Side-chain swaps in a minibinder against a SAM-dependent methyltransferase

The starting design is a 63-residue, three-helix minibinder that lies across surface loops of a SAM-dependent methyltransferase.

Target sequence: MSTNGSNSTFVVRPIGRVHRAESGHYVQLDAAYRPGLKQLQHFSHVIVLWWATEQDAPEARAQLTCYPPYAPDKLTGVFATRAEYRPNPIGMTVCALTGLDEETGILRLRNIDAFDNTPVVDVKGYFPVCDRVNDATIPAWLDWGIDHLPDEGMGLYEEYEAETV

Starting binder sequence: MKTKKQILNQYSYRFGRLSARHPGLSLKDFRKRMLDWLENDGDEEKAKPAFKKIFRDMVKEAR

The predicted pose of the binder on its target:
């Protein structure tokens, strides 16, 4: 007889969406969550947590190991990567906040590594005291000669110029 | 100054992110093209345009 073994789940709700428009990149929060933006304009950077919709399928969420694209001979657990395929396909991007309109819920961002129309699940102000670690170490295959986030971000230049040359 | 391996691995990361909407693109093929470019013409300043061209070519070829 089936019982209540592992029946507990919890719900994560989208609070807004990513937009990649000609006018620039932004997140727009749904009206219900816009009061949460109070005082955020005082931060130069925010952390955006987003839901990687392209990896929200049973097989992608069951994936616990991979061969990362930057180290294709290294069998690696997904938690030692930033891949979106993982049990909960949460993406995380530190973004420069270049504008904020609390009335419309628009956060203008220098770059964000999520596709257009990606659900946003949370936003946090970047706190150096919490989020910056001096002298962090990483595996050698992650030494790409970069020690900070490029202005354009790390993933999405222009996914879509497939028609042109 | 970055090494060719550092540049290759950085752009392999970018390829992995960008190719999520382009199933069937070969990482091995990308890395070969990018490494060939690095060994013949390679210049870190020109790596971004080279990456974009390689990616666009691969997408067109997969259609």
């Amino acid at each position: 007889m089936s019982t209540n073994g592992s029946n507990s789940t919890f719900v994560v709700r989208p609070i807004g969406r990513v937009h990649r428009a000609e006018s620039g990149h932004y997140v727009q929060l749904d009206a219900a969550y816009r009061p949460g933006l109070k005082q955020l304009q005082h931060f130069s950077h925010v952390i955006v947590l987003w839901w990687a919709t392209e990896q929200d399928a049973p097989e992608a969420r069951a994936q616990l190991t991979c061969y990362p694209p930057y180290a294709p001979d290294k069998l690696t657990g997904v938690f030692a990567t930033r891949a979106e395929y993982r049990p909960n396909p949460i993406g995380m991007t530190v973004c420069a906040l270049t504008g904020l309109d609390e009335e419309t819920g628009i956060l203008r961002l220098r770059n964000i590594d999520a596709f257009d129309n990606t659900p946003v699940v949370d936003v946090k102000g970047y706190f150096p005291v919490c989020d910056r670690v001096n002298d962090a170490t990483i595996p050698a295959w992650l030494d790409w000669g970069i020690d900070h986030l490029p202005d354009e971000g790390m993933g999405l230049y222009e996914e879509y110029e497939a028609e042109t040359v | 100054m970055k090494t060719k391996k550092q540049i290759l691995n950085q752009y392999s990361y970018r390829f992995g992110r960008l190719s999520a909407r382009h199933p069937g693109l070969s990482l091995k093929d990308f890395r070969k093209r990018m490494l060939d470019w690095l060994e013949n013409d390679g210049d870190e300043e020109k790596a971004k345009p080279a990456f974009k061209k390689i990616f666009r070519d691969m997408v067109k070829e997969a259609r």

Helix 1 supplies most of the interface, running from the target's W144 and Y70, past M154 and Y157, to an acidic region around E54, E84 and D113. Helix 2 rests against the target's P69 and P72, and helix 3 meets its Y157. Structures and effects on binding alike are computed, not measured. Each mutant is built from, and compared with, the current lead, initially the starting design.

The first mutant combines R14K and R31K, which are predicted to be strongly detrimental to binding. In helix 1, R14 forms a salt bridge with the target's E152 and contacts G153, M154 and Y157, while R31 in helix 2 hydrogen-bonds to the target's P69 backbone. Lysine keeps the charge but lacks arginine's flat, multiply bonding tip. The mutant cannot be placed reliably, and either swap could be responsible.

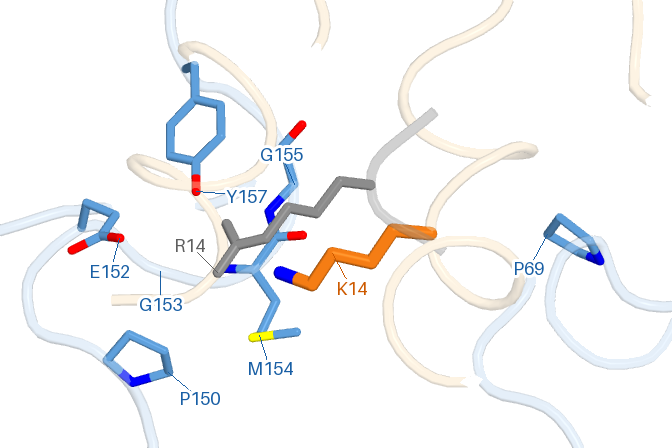
R14K laid onto the earlier pose near target E152, M154 and Y157, with the old side chain gray, the new one orange and target residues blue. In every panel, a dashed line is a polar contact in that particular model; a bond that most other predictions lack is treated as absent in the text.

H22N with K48R is expected to weaken the complex greatly. The binder's loop residue H22 has no stable target contact, and K48 in helix 3 lies against the target's Y157. No dependable pose emerges for the mutant, and these sparse contacts do not explain why.

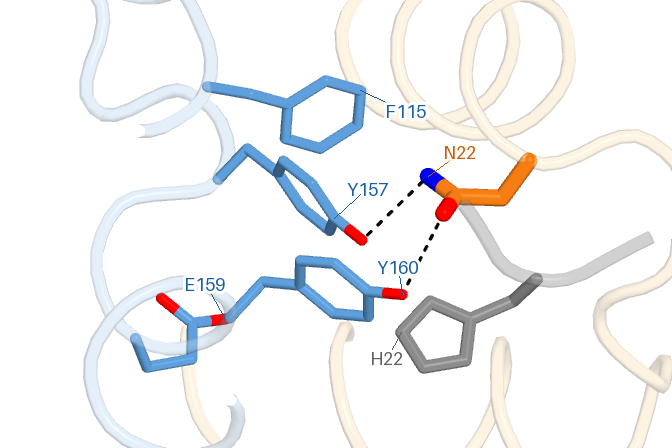
H22N near target F115, Y157, E159 and Y160.

Once Y13N and L27I are introduced, the modelled interaction weakens sharply. Y13 in helix 1 packs against the target's Y70, W144 and M154, and L27 in helix 2 against P69. The mutant's placement is uncertain. A small polar asparagine probably cannot replace the ring, although the isoleucine may also contribute.

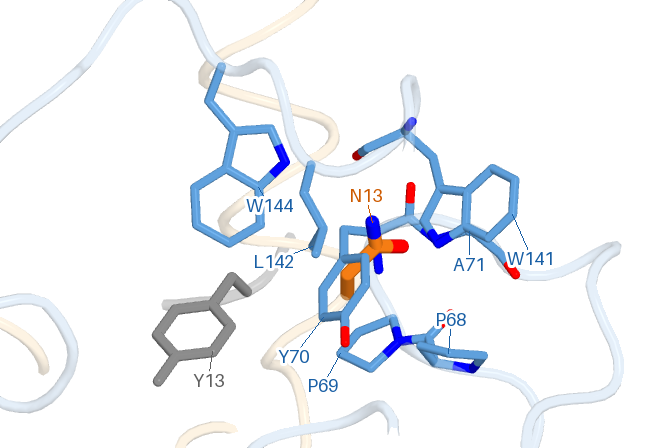
Y13N laid onto the earlier pose near target P69, Y70 and W144.

According to the prediction, R14F with R56L makes the binder better at holding the target. F14 gives up arginine's polar bonds and packs against the target's M154, L156 and Y157, while the binder's Y11 gains contact with M154 and L156. Position 56 in helix 3 only grazes the target before and after. A ring suited to this hydrophobic patch is the likelier cause, though it is not tested alone. This mutant becomes the current lead.

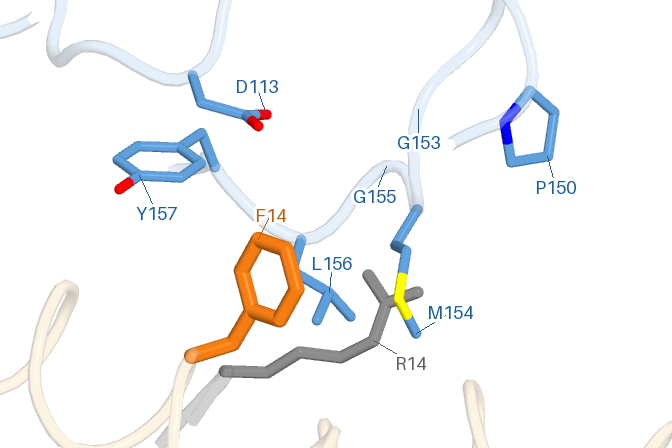
R14F beside target M154, L156 and Y157.

The predicted consequence of Q10R is preserved binding. Like glutamine, arginine at this helix 1 position lies against the target's W144 and M154. It adds a hydrogen bond to the W144 backbone and reaches I146, which the binder's K2 lets go. These changes may offset one another, and Q10 is kept.

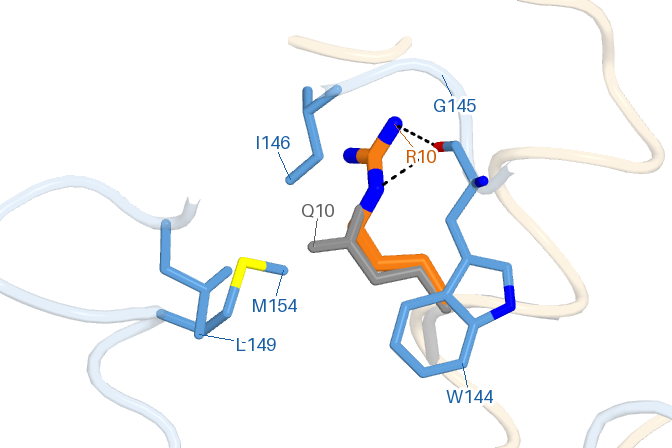
Q10R beside target W144, I146 and M154.

R21H probably brings a large loss in affinity. R21, late in helix 1, forms salt bridges with the target's E54 and E159 and bonds to the D116 backbone. Histidine still touches E54 and F115 and hydrogen-bonds to E54 and Y160, but forms no salt bridge. A shorter, mostly uncharged side chain seems a poor match for these acidic surroundings.

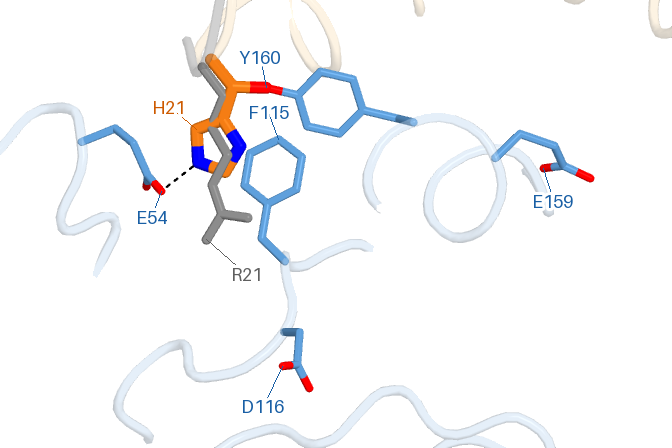
R21H beside target E54, F115, E159 and Y160.

For binding to the target, Y13W is predicted to be detrimental. Tryptophan keeps tyrosine's contacts with the target's Y70 and W144 and adds R82. Nearby, however, the binder's Q10, Y11 and F14 lose packing against M154, L156 and Y157, respectively. The larger ring may shift helix 1 away from that patch.

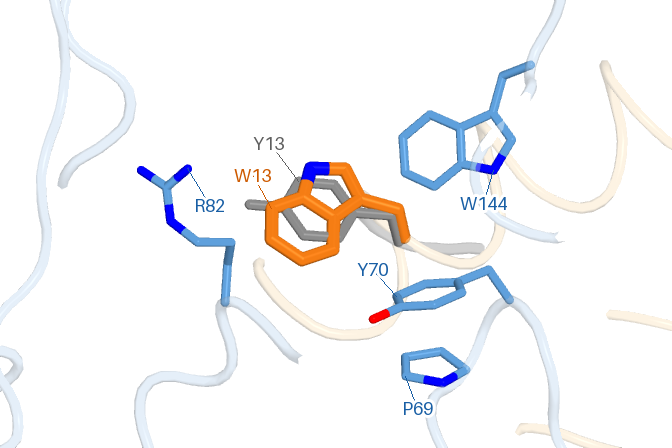
Y13W beside target Y70, R82 and W144.

L18A together with L56K is expected to leave the complex much weaker. L18 in helix 1 packs against the target's F115, L156 and Y157, whereas alanine only brushes F115. K56 loses the marginal contact that leucine had. The missing hydrophobic bulk at position 18 is the more plausible cause, but the swaps are not separated.

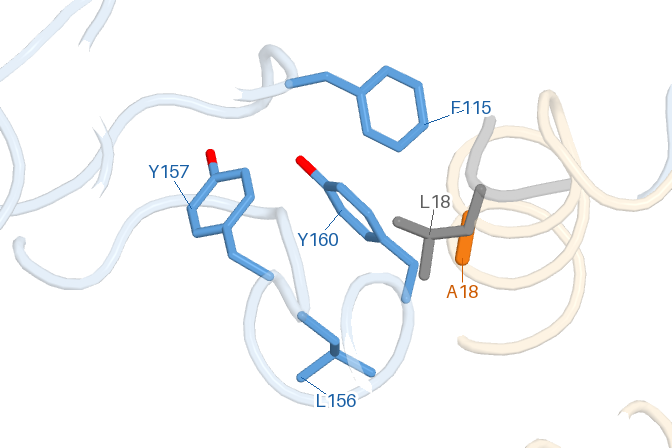
L18A near target F115, L156 and Y157.

With Y13R and F51N in place, the computed interaction deteriorates severely. The binder loses Y13, which lies against the target's Y70 and W144, and helix 3 loses F51, which covers L156. No reliable pose is found. Both swaps put polar groups where rings met nonpolar surface, so either could be at fault.

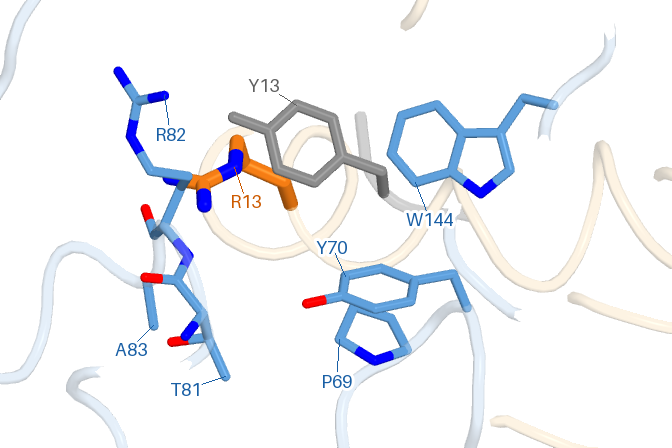
Y13R laid onto the earlier pose near target Y70, R82 and W144.

The prediction is that N9Q makes the binder far worse at holding the target. N9 in helix 1 rests on the target's Y70, while the longer glutamine instead contacts W144 and the W141 backbone. Farther away, the binder's R21 loses its salt bridge to E159, and K52 leaves G155 and E158. One extra methylene may be enough to disturb how the whole binder sits.

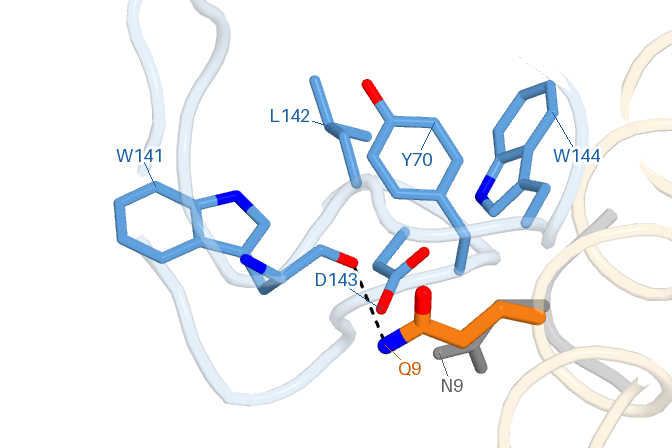
N9Q near target Y70, W141 and W144.

The expected consequence of S12T with G16A is greatly weakened binding. In helix 1, S12 packs against the target's P69, and G16 only just reaches it. Each swap adds a methyl group, and the mutant has no well-defined pose. There may be little spare room opposite this proline.

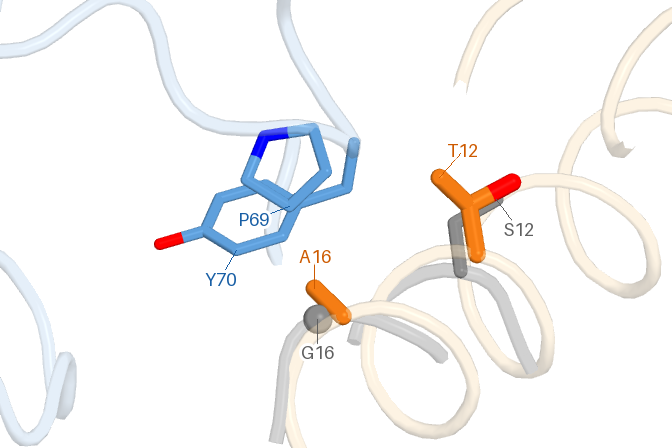
S12T and G16A near target P69 and Y70.

R17K with R21K probably yields a gain in affinity. In helix 1, K17 keeps the salt bridge to the target's E84 and bonds to the R82 backbone, giving up arginine's contacts with W50, D113 and Y157. K21 still lies against the target's E54 and F115, without arginine's salt bridges in this model. The contacts do not explain the gain, though slimmer side chains that keep their charge may fit more easily. Both lysines pass into the current lead.

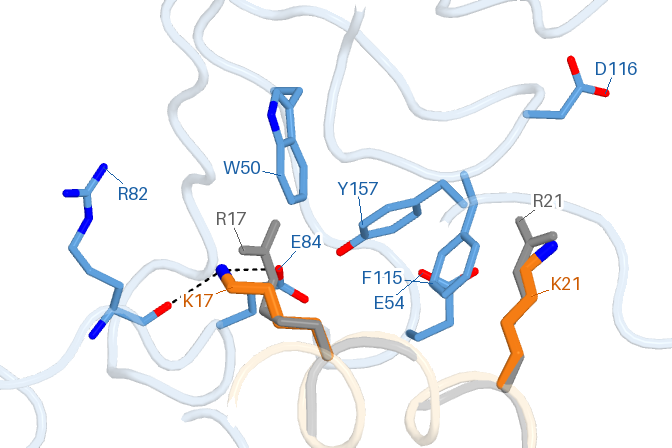
R17K and R21K beside target E54, R82, E84 and F115.

K2Y with Y13Q is predicted to be highly detrimental to binding. K2, in the binder's opening loop, lies against the target's G145 and I146, and Y13 against Y70 and W144. The mutant cannot be positioned with confidence. This fits a need for the ring at position 13, but here too a second swap clouds the interpretation.

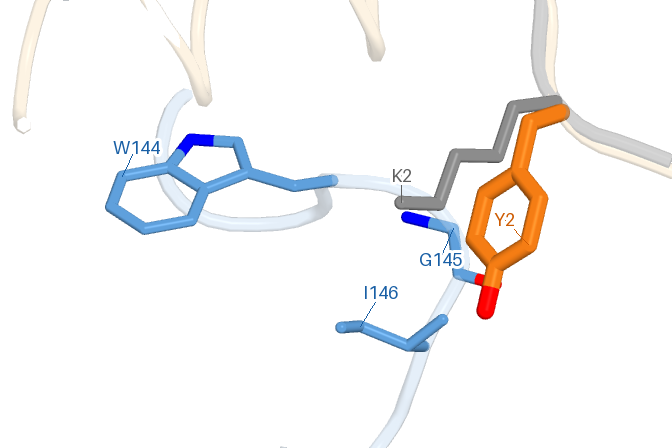
K2Y laid onto the earlier pose near target W144, G145 and I146.

Q6N and F55E together are expected to weaken the complex substantially. Q6 in helix 1 packs against the target's W144, and F55 in helix 3 against Y160. The mutant lacks a trustworthy pose. Asparagine may fall short of its partner, and glutamate replaces ring packing with a negative charge near an already acidic target loop.

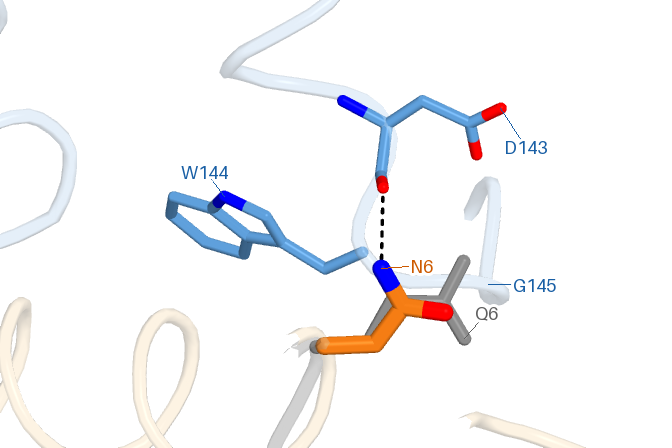
Q6N near target D143, W144 and G145.

Once Q10L is introduced, the modelled interaction strengthens. Leucine meets the same target residues as glutamine, W144 and M154, and the binder's Q6 gains contact with G145. With the partners unchanged, the benefit probably comes from covering them with a nonpolar side chain, something neither glutamine nor arginine fully offers. The current lead now carries L10.

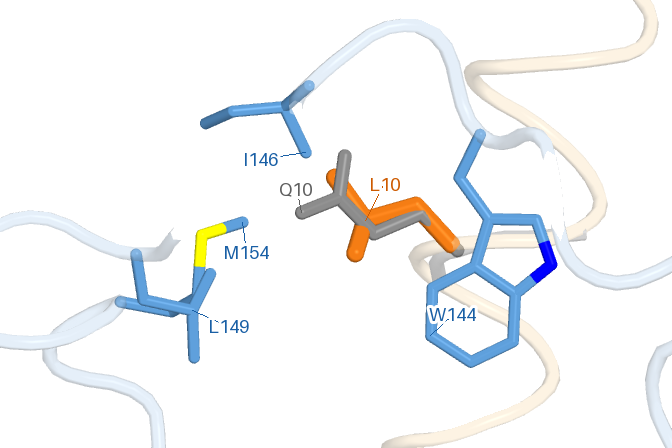
Q10L beside target W144, L149 and M154.

According to the prediction, S12G with F14R leaves the binder much less able to hold the target. F14 packs against the target's L149, M154, L156 and Y157, of which arginine retains only M154. G12 merely skims the target's P69 and Y70, and the binder's Y11 loses M154 and L156. The hydrophobic cluster appears to loosen, although glycine may also destabilize the helix.

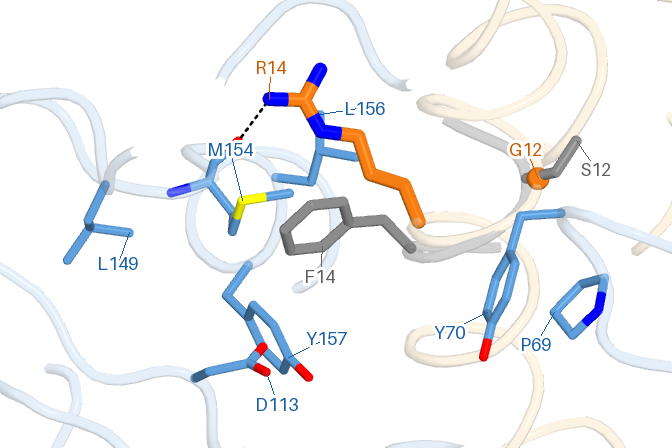
F14R and S12G near target P69, Y70, M154, L156 and Y157.

The computed consequence of L10Q with F14R is much weaker binding. These swaps restore the starting residues where L10 covers the target's W144 and M154 and F14 covers the adjoining patch. No convincing pose results, which suggests that the current lead depends on this nonpolar pair.

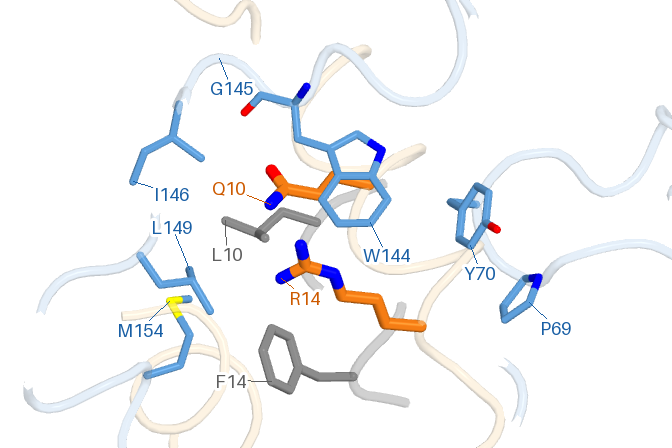
F14R and L10Q laid onto the earlier pose near target W144, L149 and M154.

D43N with K60R probably makes no real difference to affinity. The binder's loop position 43 has no lasting target contact with either side chain. K60 in helix 3 touches the target's A162, and arginine does not hold that contact. Both positions seem peripheral, and neither swap is kept.

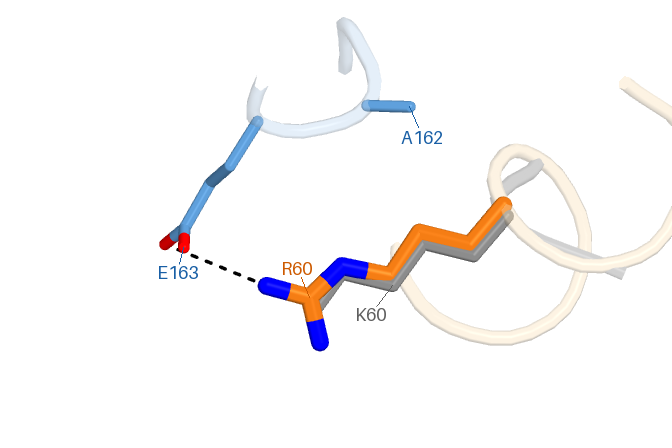
K60R near target A162 and E163.

The best design carries Q10L, R14F, R17K, R21K and R56L. It has a confidently modelled interface and is predicted to bind far better than the starting design.

Final binder sequence: MKTKKQILNLYSYFFGKLSAKHPGLSLKDFRKRMLDWLENDGDEEKAKPAFKKIFLDMVKEAR

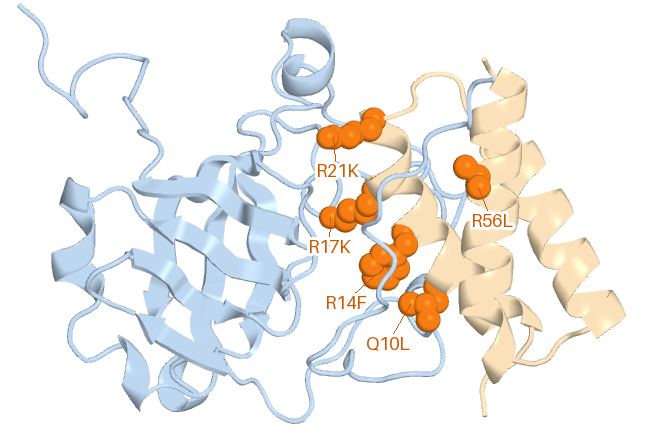
The whole final complex, with the target pale blue, the binder pale orange and side chains that differ from the start as orange spheres.

Against this target, the predictions favor a nonpolar face on helix 1. Leucine at binder position 10 covers the target's W144 and M154, phenylalanine at 14 covers L149, M154, L156 and Y157, and leucine at 18 extends the surface to F115. Tyrosine is preferred at 13, against the target's Y70 and W144. In helix 3, F51 and F55 add rings against the target's L156 and Y160. Positive charge suits binder positions 17 and 21, where the lysines of the final model form salt bridges with the target's E84 and E54.

The predictions argue against tryptophan at binder position 13, histidine at 21 and glutamine in place of N9, each tested alone. Less certainly, since the evidence comes from paired swaps, they disfavor a positive charge at 14, nonaromatic polar residues at 13, 51 or 55, alanine at 18, and added bulk at 12 and 16, where serine and glycine face the target's P69.